# Nanobody edits against a Vibrio antitoxin domain

A surface that mixes charged, polar and hydrocarbon side chains poses a double problem: a binder has to cover the greasy parts without leaving buried polar groups short of hydrogen bonds. The site here was such a surface, formed by helices and loops of a Vibrio antitoxin Xre/MbcA/ParS-like toxin-binding domain-containing protein. All structures were computer models, and every effect on binding was predicted from them rather than measured.

Target sequence: MRAEKNQLVQTLKSWGATQAQIDAILPNRGNACDKRPDHLKQRQHIIESIDECLQLLFPDERKRQYFMSHPSRTVFFTQRKPLDVLASGSISDLEQSYHSIRSMLCI

Starting nanobody: EVKLVESGGGLVQPGGSLRLSCAASGSISGFSLMGWYRQTPGKQRDLVADIAIFGMTFYGDSVKGRFTISRDNTKNTVYLQMNSLKPEDTAVYYCYGELSPNDYYWGQGTQVTVSS

Residues are numbered sequentially along each chain, without an antibody numbering scheme. Edited residues always belong to the binder.

## Trial 1: Leu33, Phe54 and Tyr96

The first trial combined Leu33→Phe, Phe54→Gly and Tyr96→Gln. Leu33 had rested against the target's His39 and Gln42, Phe54 against its Glu95 and Gln96, and Tyr96 against its Pro37, with a hydrogen bond to His39. Computed binding went down from the starting design. No reliable pose emerged, so losing two aromatic contacts was only one possible cause.

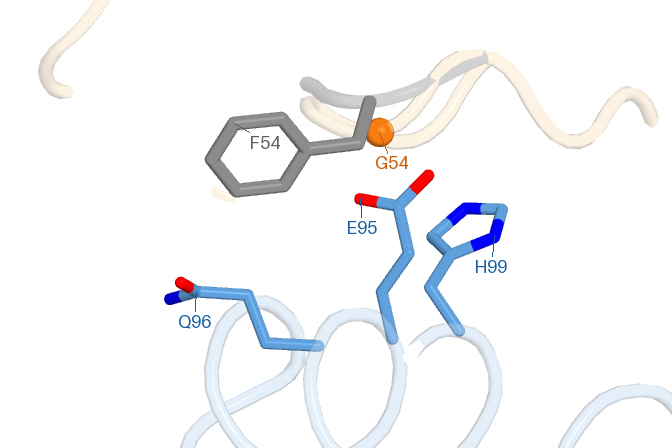
Phe54→Gly, laid onto the earlier pose near target Glu95, Gln96 and His99, with the old side chain gray, the new one orange and target residues blue. Dashes in these pictures mark polar contacts in a single prediction; the text counts only contacts that most of the models share.

## Trial 2: Phe58 and Tyr96

Phe58→Met replaced a ring lying against target Lys41, and Tyr96→Phe removed the hydroxyl from a residue hydrogen-bonded to target His39. Predicted affinity was essentially unchanged, and neither edit was kept. Met58 reached Lys41, Gln42 and His45, but Phe96 only grazed His39, and binder Pro101 lost its backbone hydrogen bond to target Arg36. Gains and losses may have cancelled.

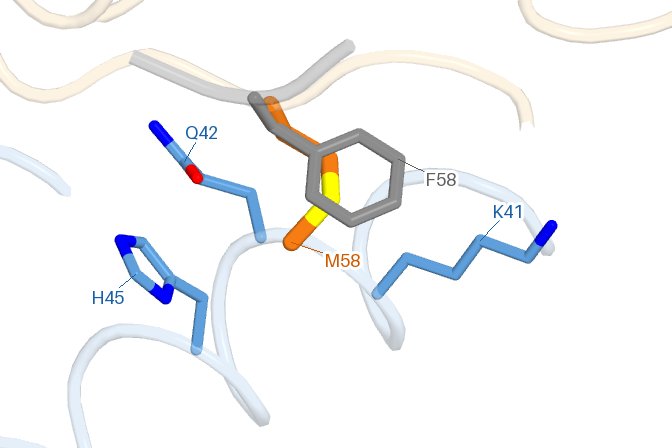
Phe58→Met with target Lys41, Gln42 and His45.

## Trial 3: Phe54, Gly55 and Tyr104

The edits were Phe54→Tyr, Gly55→Asn and Tyr104→Asn. The backbones of Phe54 and Gly55 had both hydrogen-bonded to target Glu95, while Tyr104 had leaned on target Arg36. The result was a predicted loss, with no dependable pose. A disturbed CDR2 loop or the missing ring beside the arginine could each have contributed.

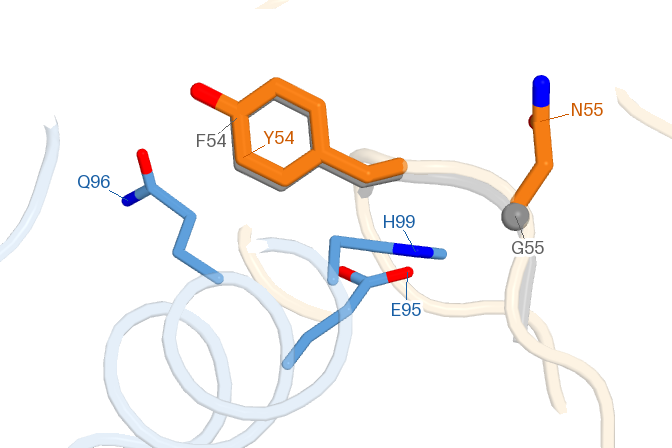
Phe54→Tyr and Gly55→Asn with target Glu95, Gln96 and His99.

## Trial 4: Ser32 and Tyr96

Ser32→Arg enlarged a CDR1 residue that just brushed target Ile91 and Ser92, and Tyr96→Arg replaced the ring beside target Pro37 and His39. This variant was expected to be a weaker binder and could not be placed with confidence. Two long cations may have been hard to fit against a site already carrying Arg36 and Lys41.

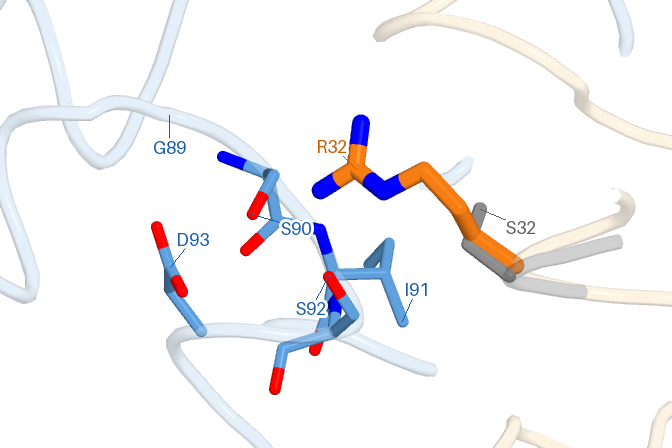
Ser32→Arg, laid onto the earlier pose near target Ser90, Ile91 and Ser92.

## Trial 5: Ala52

Ala52→Leu lengthened a CDR2 side chain that had made only glancing contact with target Gln42, Ile91 and Glu95. Predicted affinity increased greatly, and this became the best design so far.

Leu52 packed against Ile91 and Glu95, probably filling space that alanine's methyl group had left open beside a hydrophobic helix residue. Binder Phe58 shifted from target Lys41 to Gln42, and binder Tyr96 lost its hydrogen bond to His39, which suggested that this bond was dispensable.

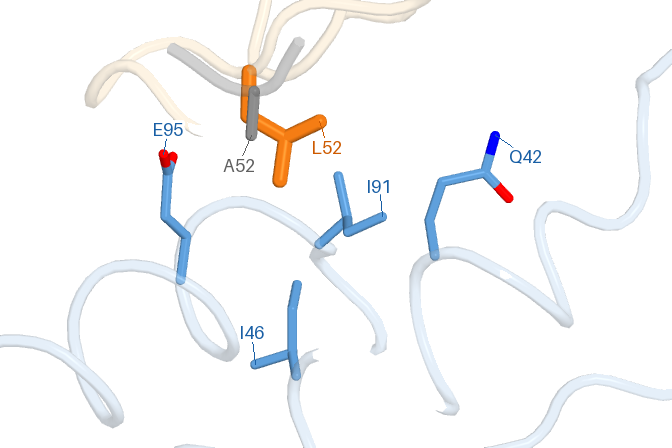
Ala52→Leu with target Gln42, Ile46, Ile91 and Glu95.

## Trial 6: Leu52 and Phe54

Leu52→Asp put a charge where leucine had met target Ile91 and Glu95, and Phe54→Tyr added a hydroxyl to the ring on target Glu95 and Gln96. Computed binding went down sharply, and no trustworthy pose remained. A carboxylate between an isoleucine and a glutamate would likely be both poorly solvated and repelled, although the tyrosine could have shared the blame.

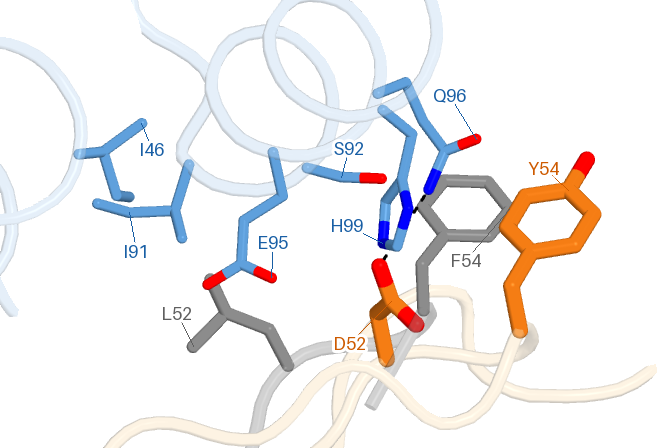
Leu52→Asp and Phe54→Tyr with target Ile91, Glu95, Gln96 and His99.

## Trial 7: Pro101

Pro101→Trp changed a CDR3 residue that sat against target Gly89 and Ser90 and made a backbone hydrogen bond to Arg36. Predicted affinity decreased. The tryptophan kept that bond but lay against Pro27, Arg29, Arg36 and His39 instead. These wider contacts apparently did not repay the loss of proline's rigidity or its fit on the Gly89–Ser90 loop.

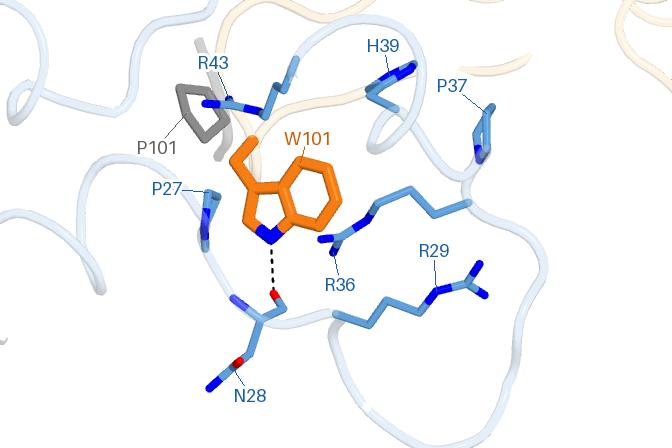
Pro101→Trp with target Pro27, Arg29, Arg36 and His39.

## Trial 8: Ser32, Ile53 and Phe54

This trial joined Ser32→Asp, Ile53→Leu and Phe54→Leu. Ser32 had been touching target Ser92, the backbones of Ile53 and Phe54 had bonded to Glu95, and Phe54 had covered Glu95 and Gln96. Together the edits gave a predicted gain, and all three entered the best design so far.

Asp32 hydrogen-bonded to target Ser90 and Ser92, whose hydroxyls are natural partners for a carboxylate. Leu53 added packing on Ser92, Leu54 extended its reach to His99, and both kept their bonds to Glu95. Each edit added contacts, so none could be credited alone.

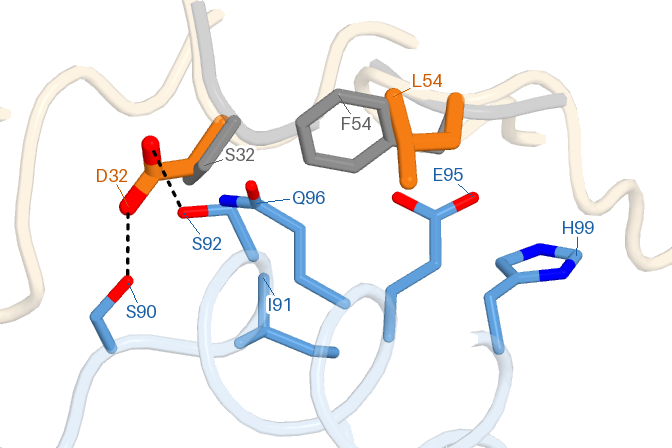
Phe54→Leu and Ser32→Asp with target Ser90, Ser92, Glu95, Gln96 and His99.

## Trial 9: Leu52, Leu54 and Tyr59

Leu52→Phe and Leu54→Ile were made along with Tyr59→Trp. Leu52 had contacted target Ile91 and Glu95, Leu54 had spanned Glu95, Gln96 and His99, and Tyr59 had no consistent partner. A large predicted loss followed, without a credible pose. The ring may have overfilled position 52, or branching close to the backbone may have strained position 54.

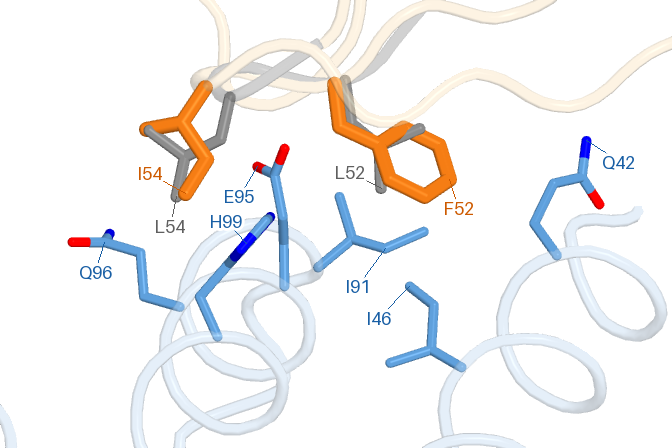
Leu54→Ile and Leu52→Phe with target Ile91, Glu95, Gln96 and His99.

## Trial 10: Gly55

Gly55→Ser added a small side chain to a residue whose backbone bonded to target Glu95. Computed binding held about level, and glycine was retained. Serine made the same bond and nothing more, consistent with a position that worked through its main chain.

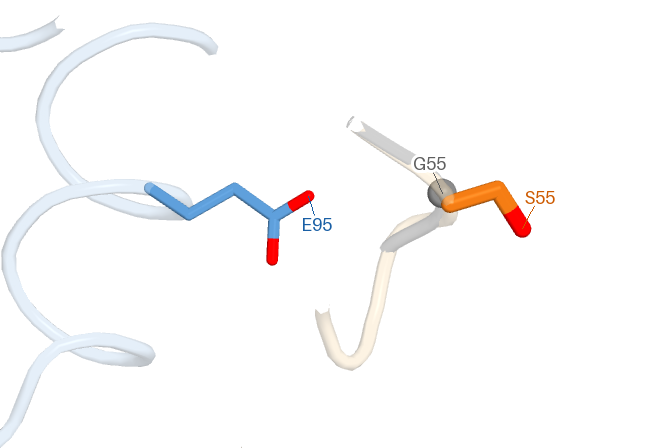
Gly55→Ser with target Glu95.

## Trial 11: Asp32, Leu52 and Tyr96

Asp32→Ala, Leu52→His and Tyr96→Asn altered three parts of the interface: the hydrogen bonds to target Ser90 and Ser92, the packing on Ile91 and Glu95, and the ring against Pro37 and His39. The variant was expected to be a much weaker binder, and its placement was uncertain. Removing a carboxylate while making two packing residues more polar probably weakened several anchors at once.

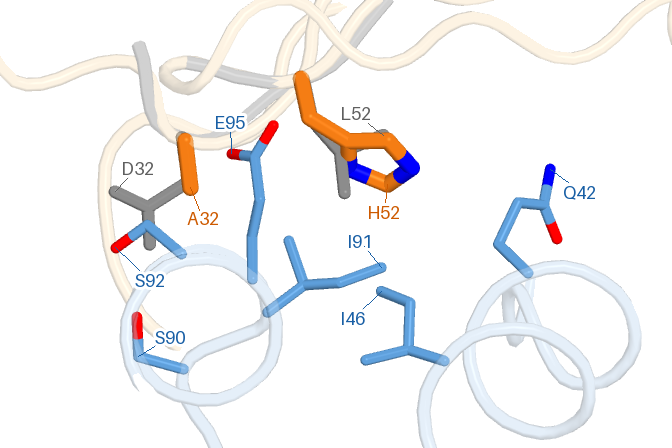
Leu52→His and Asp32→Ala, laid onto the earlier pose near target Ser90, Ile91, Ser92 and Glu95.

## Trial 12: Leu54

Leu54→Thr shortened the side chain that lay across target Glu95, Gln96 and His99. Predicted affinity decreased steeply.

Thr54 still touched and hydrogen-bonded to Glu95, but no longer reached Gln96 or His99. Binder Leu53, Gly55 and Met56 also lost their backbone bonds to Glu95. The short, β-branched residue seemed to have upset the whole loop's hold on the glutamate, a cost that its own hydrogen bond could not cover.

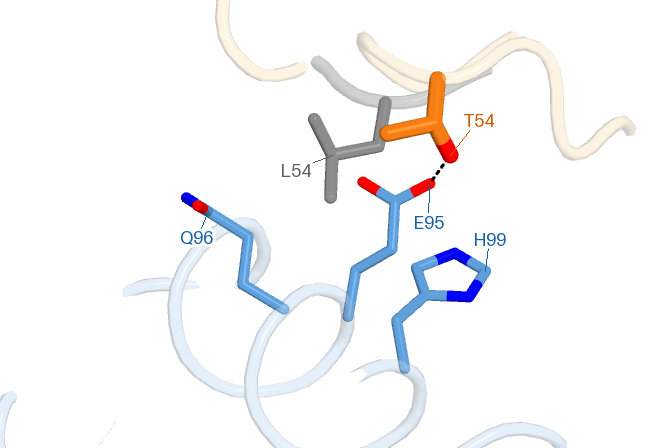
Leu54→Thr with target Glu95, Gln96 and His99.

## Trial 13: Leu33, Leu52 and Phe58

The edits were Leu33→Ala, Leu52→Lys and Phe58→Ile. By then Leu33 lay against target His39 and Ile91, Leu52 against Ile91 and Glu95, and Phe58 against Gln42 and His45. Computed binding went down by a wide margin, leaving no convincing pose. Lysine might in principle have paired with Glu95, but the variant gave up both leucines around Ile91, which plausibly mattered more.

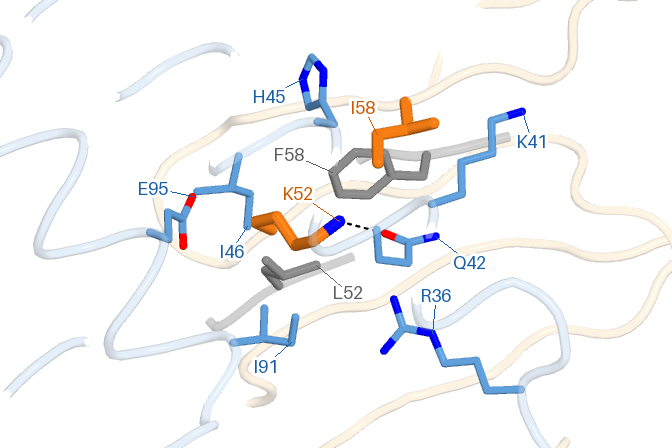
Leu52→Lys and Phe58→Ile with target Gln42, His45, Ile91 and Glu95.

## Trial 14: Gly30 and Leu52

Gly30→Ser changed a CDR1 residue with no lasting target contact, and Leu52→Ile rearranged the side chain on target Ile91 and Glu95. Computed binding went up, and the pair was carried into the best design so far.

Ile52 kept both contacts and added Ser92, suggesting that its branching suited the helix surface. Ser30 stayed clear of the target, though an indirect effect on its loop could not be excluded.

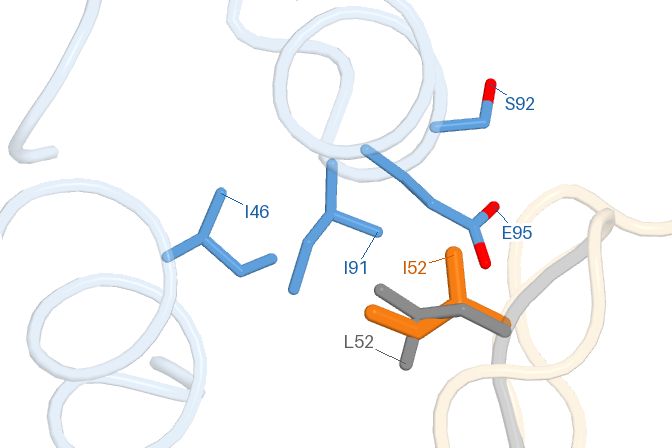
Leu52→Ile with target Ile46, Ile91, Ser92 and Glu95.

## Trial 15: Ser29, Ile52 and Tyr104

Ser29→Leu, Ile52→Leu and Tyr104→Gly were tested together. Ser29 had no steady partner, Ile52 touched target Ile91, Ser92 and Glu95, and Tyr104 rested on target Arg36 while hydrogen-bonding to Asp34. The outcome was a predicted loss.

Leu52 gave up Ser92, and neither Leu29 nor Gly104 engaged the target. Binder Glu98 regained a hydrogen bond to target His39, apparently too little to offset the lost isoleucine and tyrosine contacts.

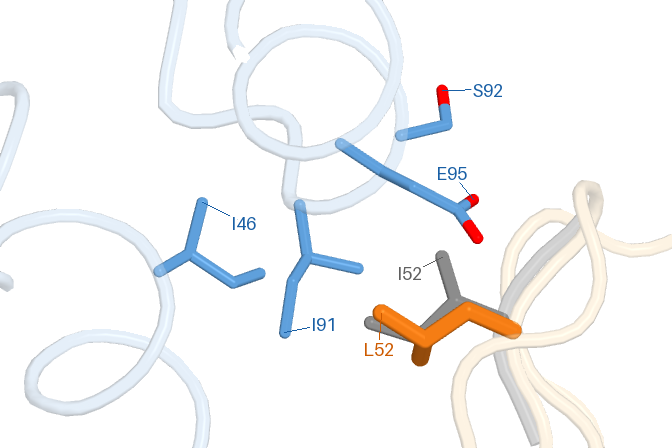
Ile52→Leu with target Ile46, Ile91, Ser92 and Glu95.

## Trial 16: Asn102

Asn102→Asp placed a negative charge on a CDR3 residue that skimmed target Arg36. Predicted affinity stayed about the same, and the edit was not kept. Asp102 also made only marginal contact, so the opposite charges were probably too loosely associated to help.

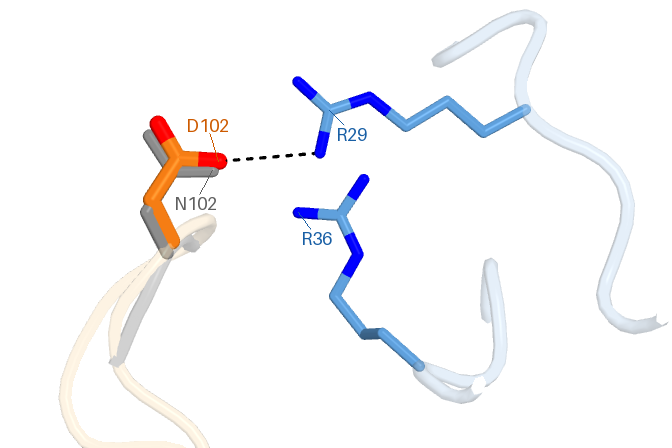
Asn102→Asp with target Arg29 and Arg36.

## The resulting design

The best design overall came from trial 14 and differed from the start by Gly30→Ser, Ser32→Asp, Ala52→Ile, Ile53→Leu and Phe54→Leu. It was expected to be a much stronger binder than the start, with moderate confidence in its modelled interface.

Final sequence: EVKLVESGGGLVQPGGSLRLSCAASGSISSFDLMGWYRQTPGKQRDLVADIILLGMTFYGDSVKGRFTISRDNTKNTVYLQMNSLKPEDTAVYYCYGELSPNDYYWGQGTQVTVSS

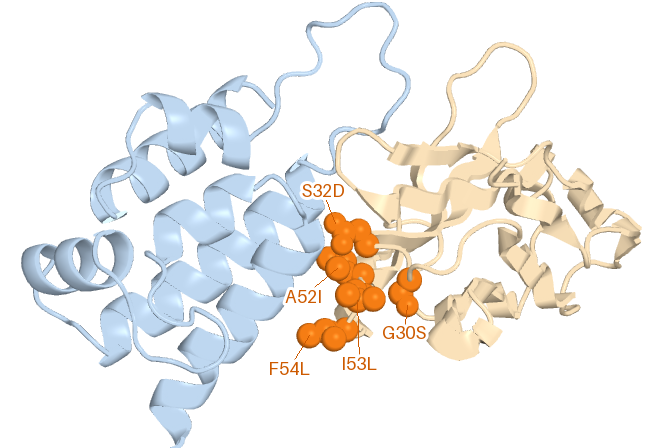
The whole final complex, with the target pale blue, the binder pale orange and side chains that differ from the start as orange spheres.

## What this target wants from a binder

The predictions favored a CDR2 loop fitted closely to the target's Ile91–His99 helix. Binder position 52 did best with a medium-sized aliphatic side chain against Ile91, isoleucine in the best design. Positions 53 to 56 supplied backbone hydrogen bonds to target Glu95, with leucine at 54 reaching Gln96 and His99, and Met56 packing on target Ile46 and Tyr98.

Around that core, the favored design had an aspartate at 32 for target Ser90 and Ser92, a leucine at 33 for His39 and Ile91, and a proline at 101 for Gly89 and Ser90. Binder aromatics covered the rest: Phe58 on Gln42 and His45, Tyr37, Tyr96 and Trp106 on Pro37, and Tyr104 on Asp34 and Arg36.

The predictions argued most directly against threonine at 54 and tryptophan at 101. They also disfavored charged or aromatic residues at 52 and the removal of the rings at 96 or 104, though those edits were only tested alongside others.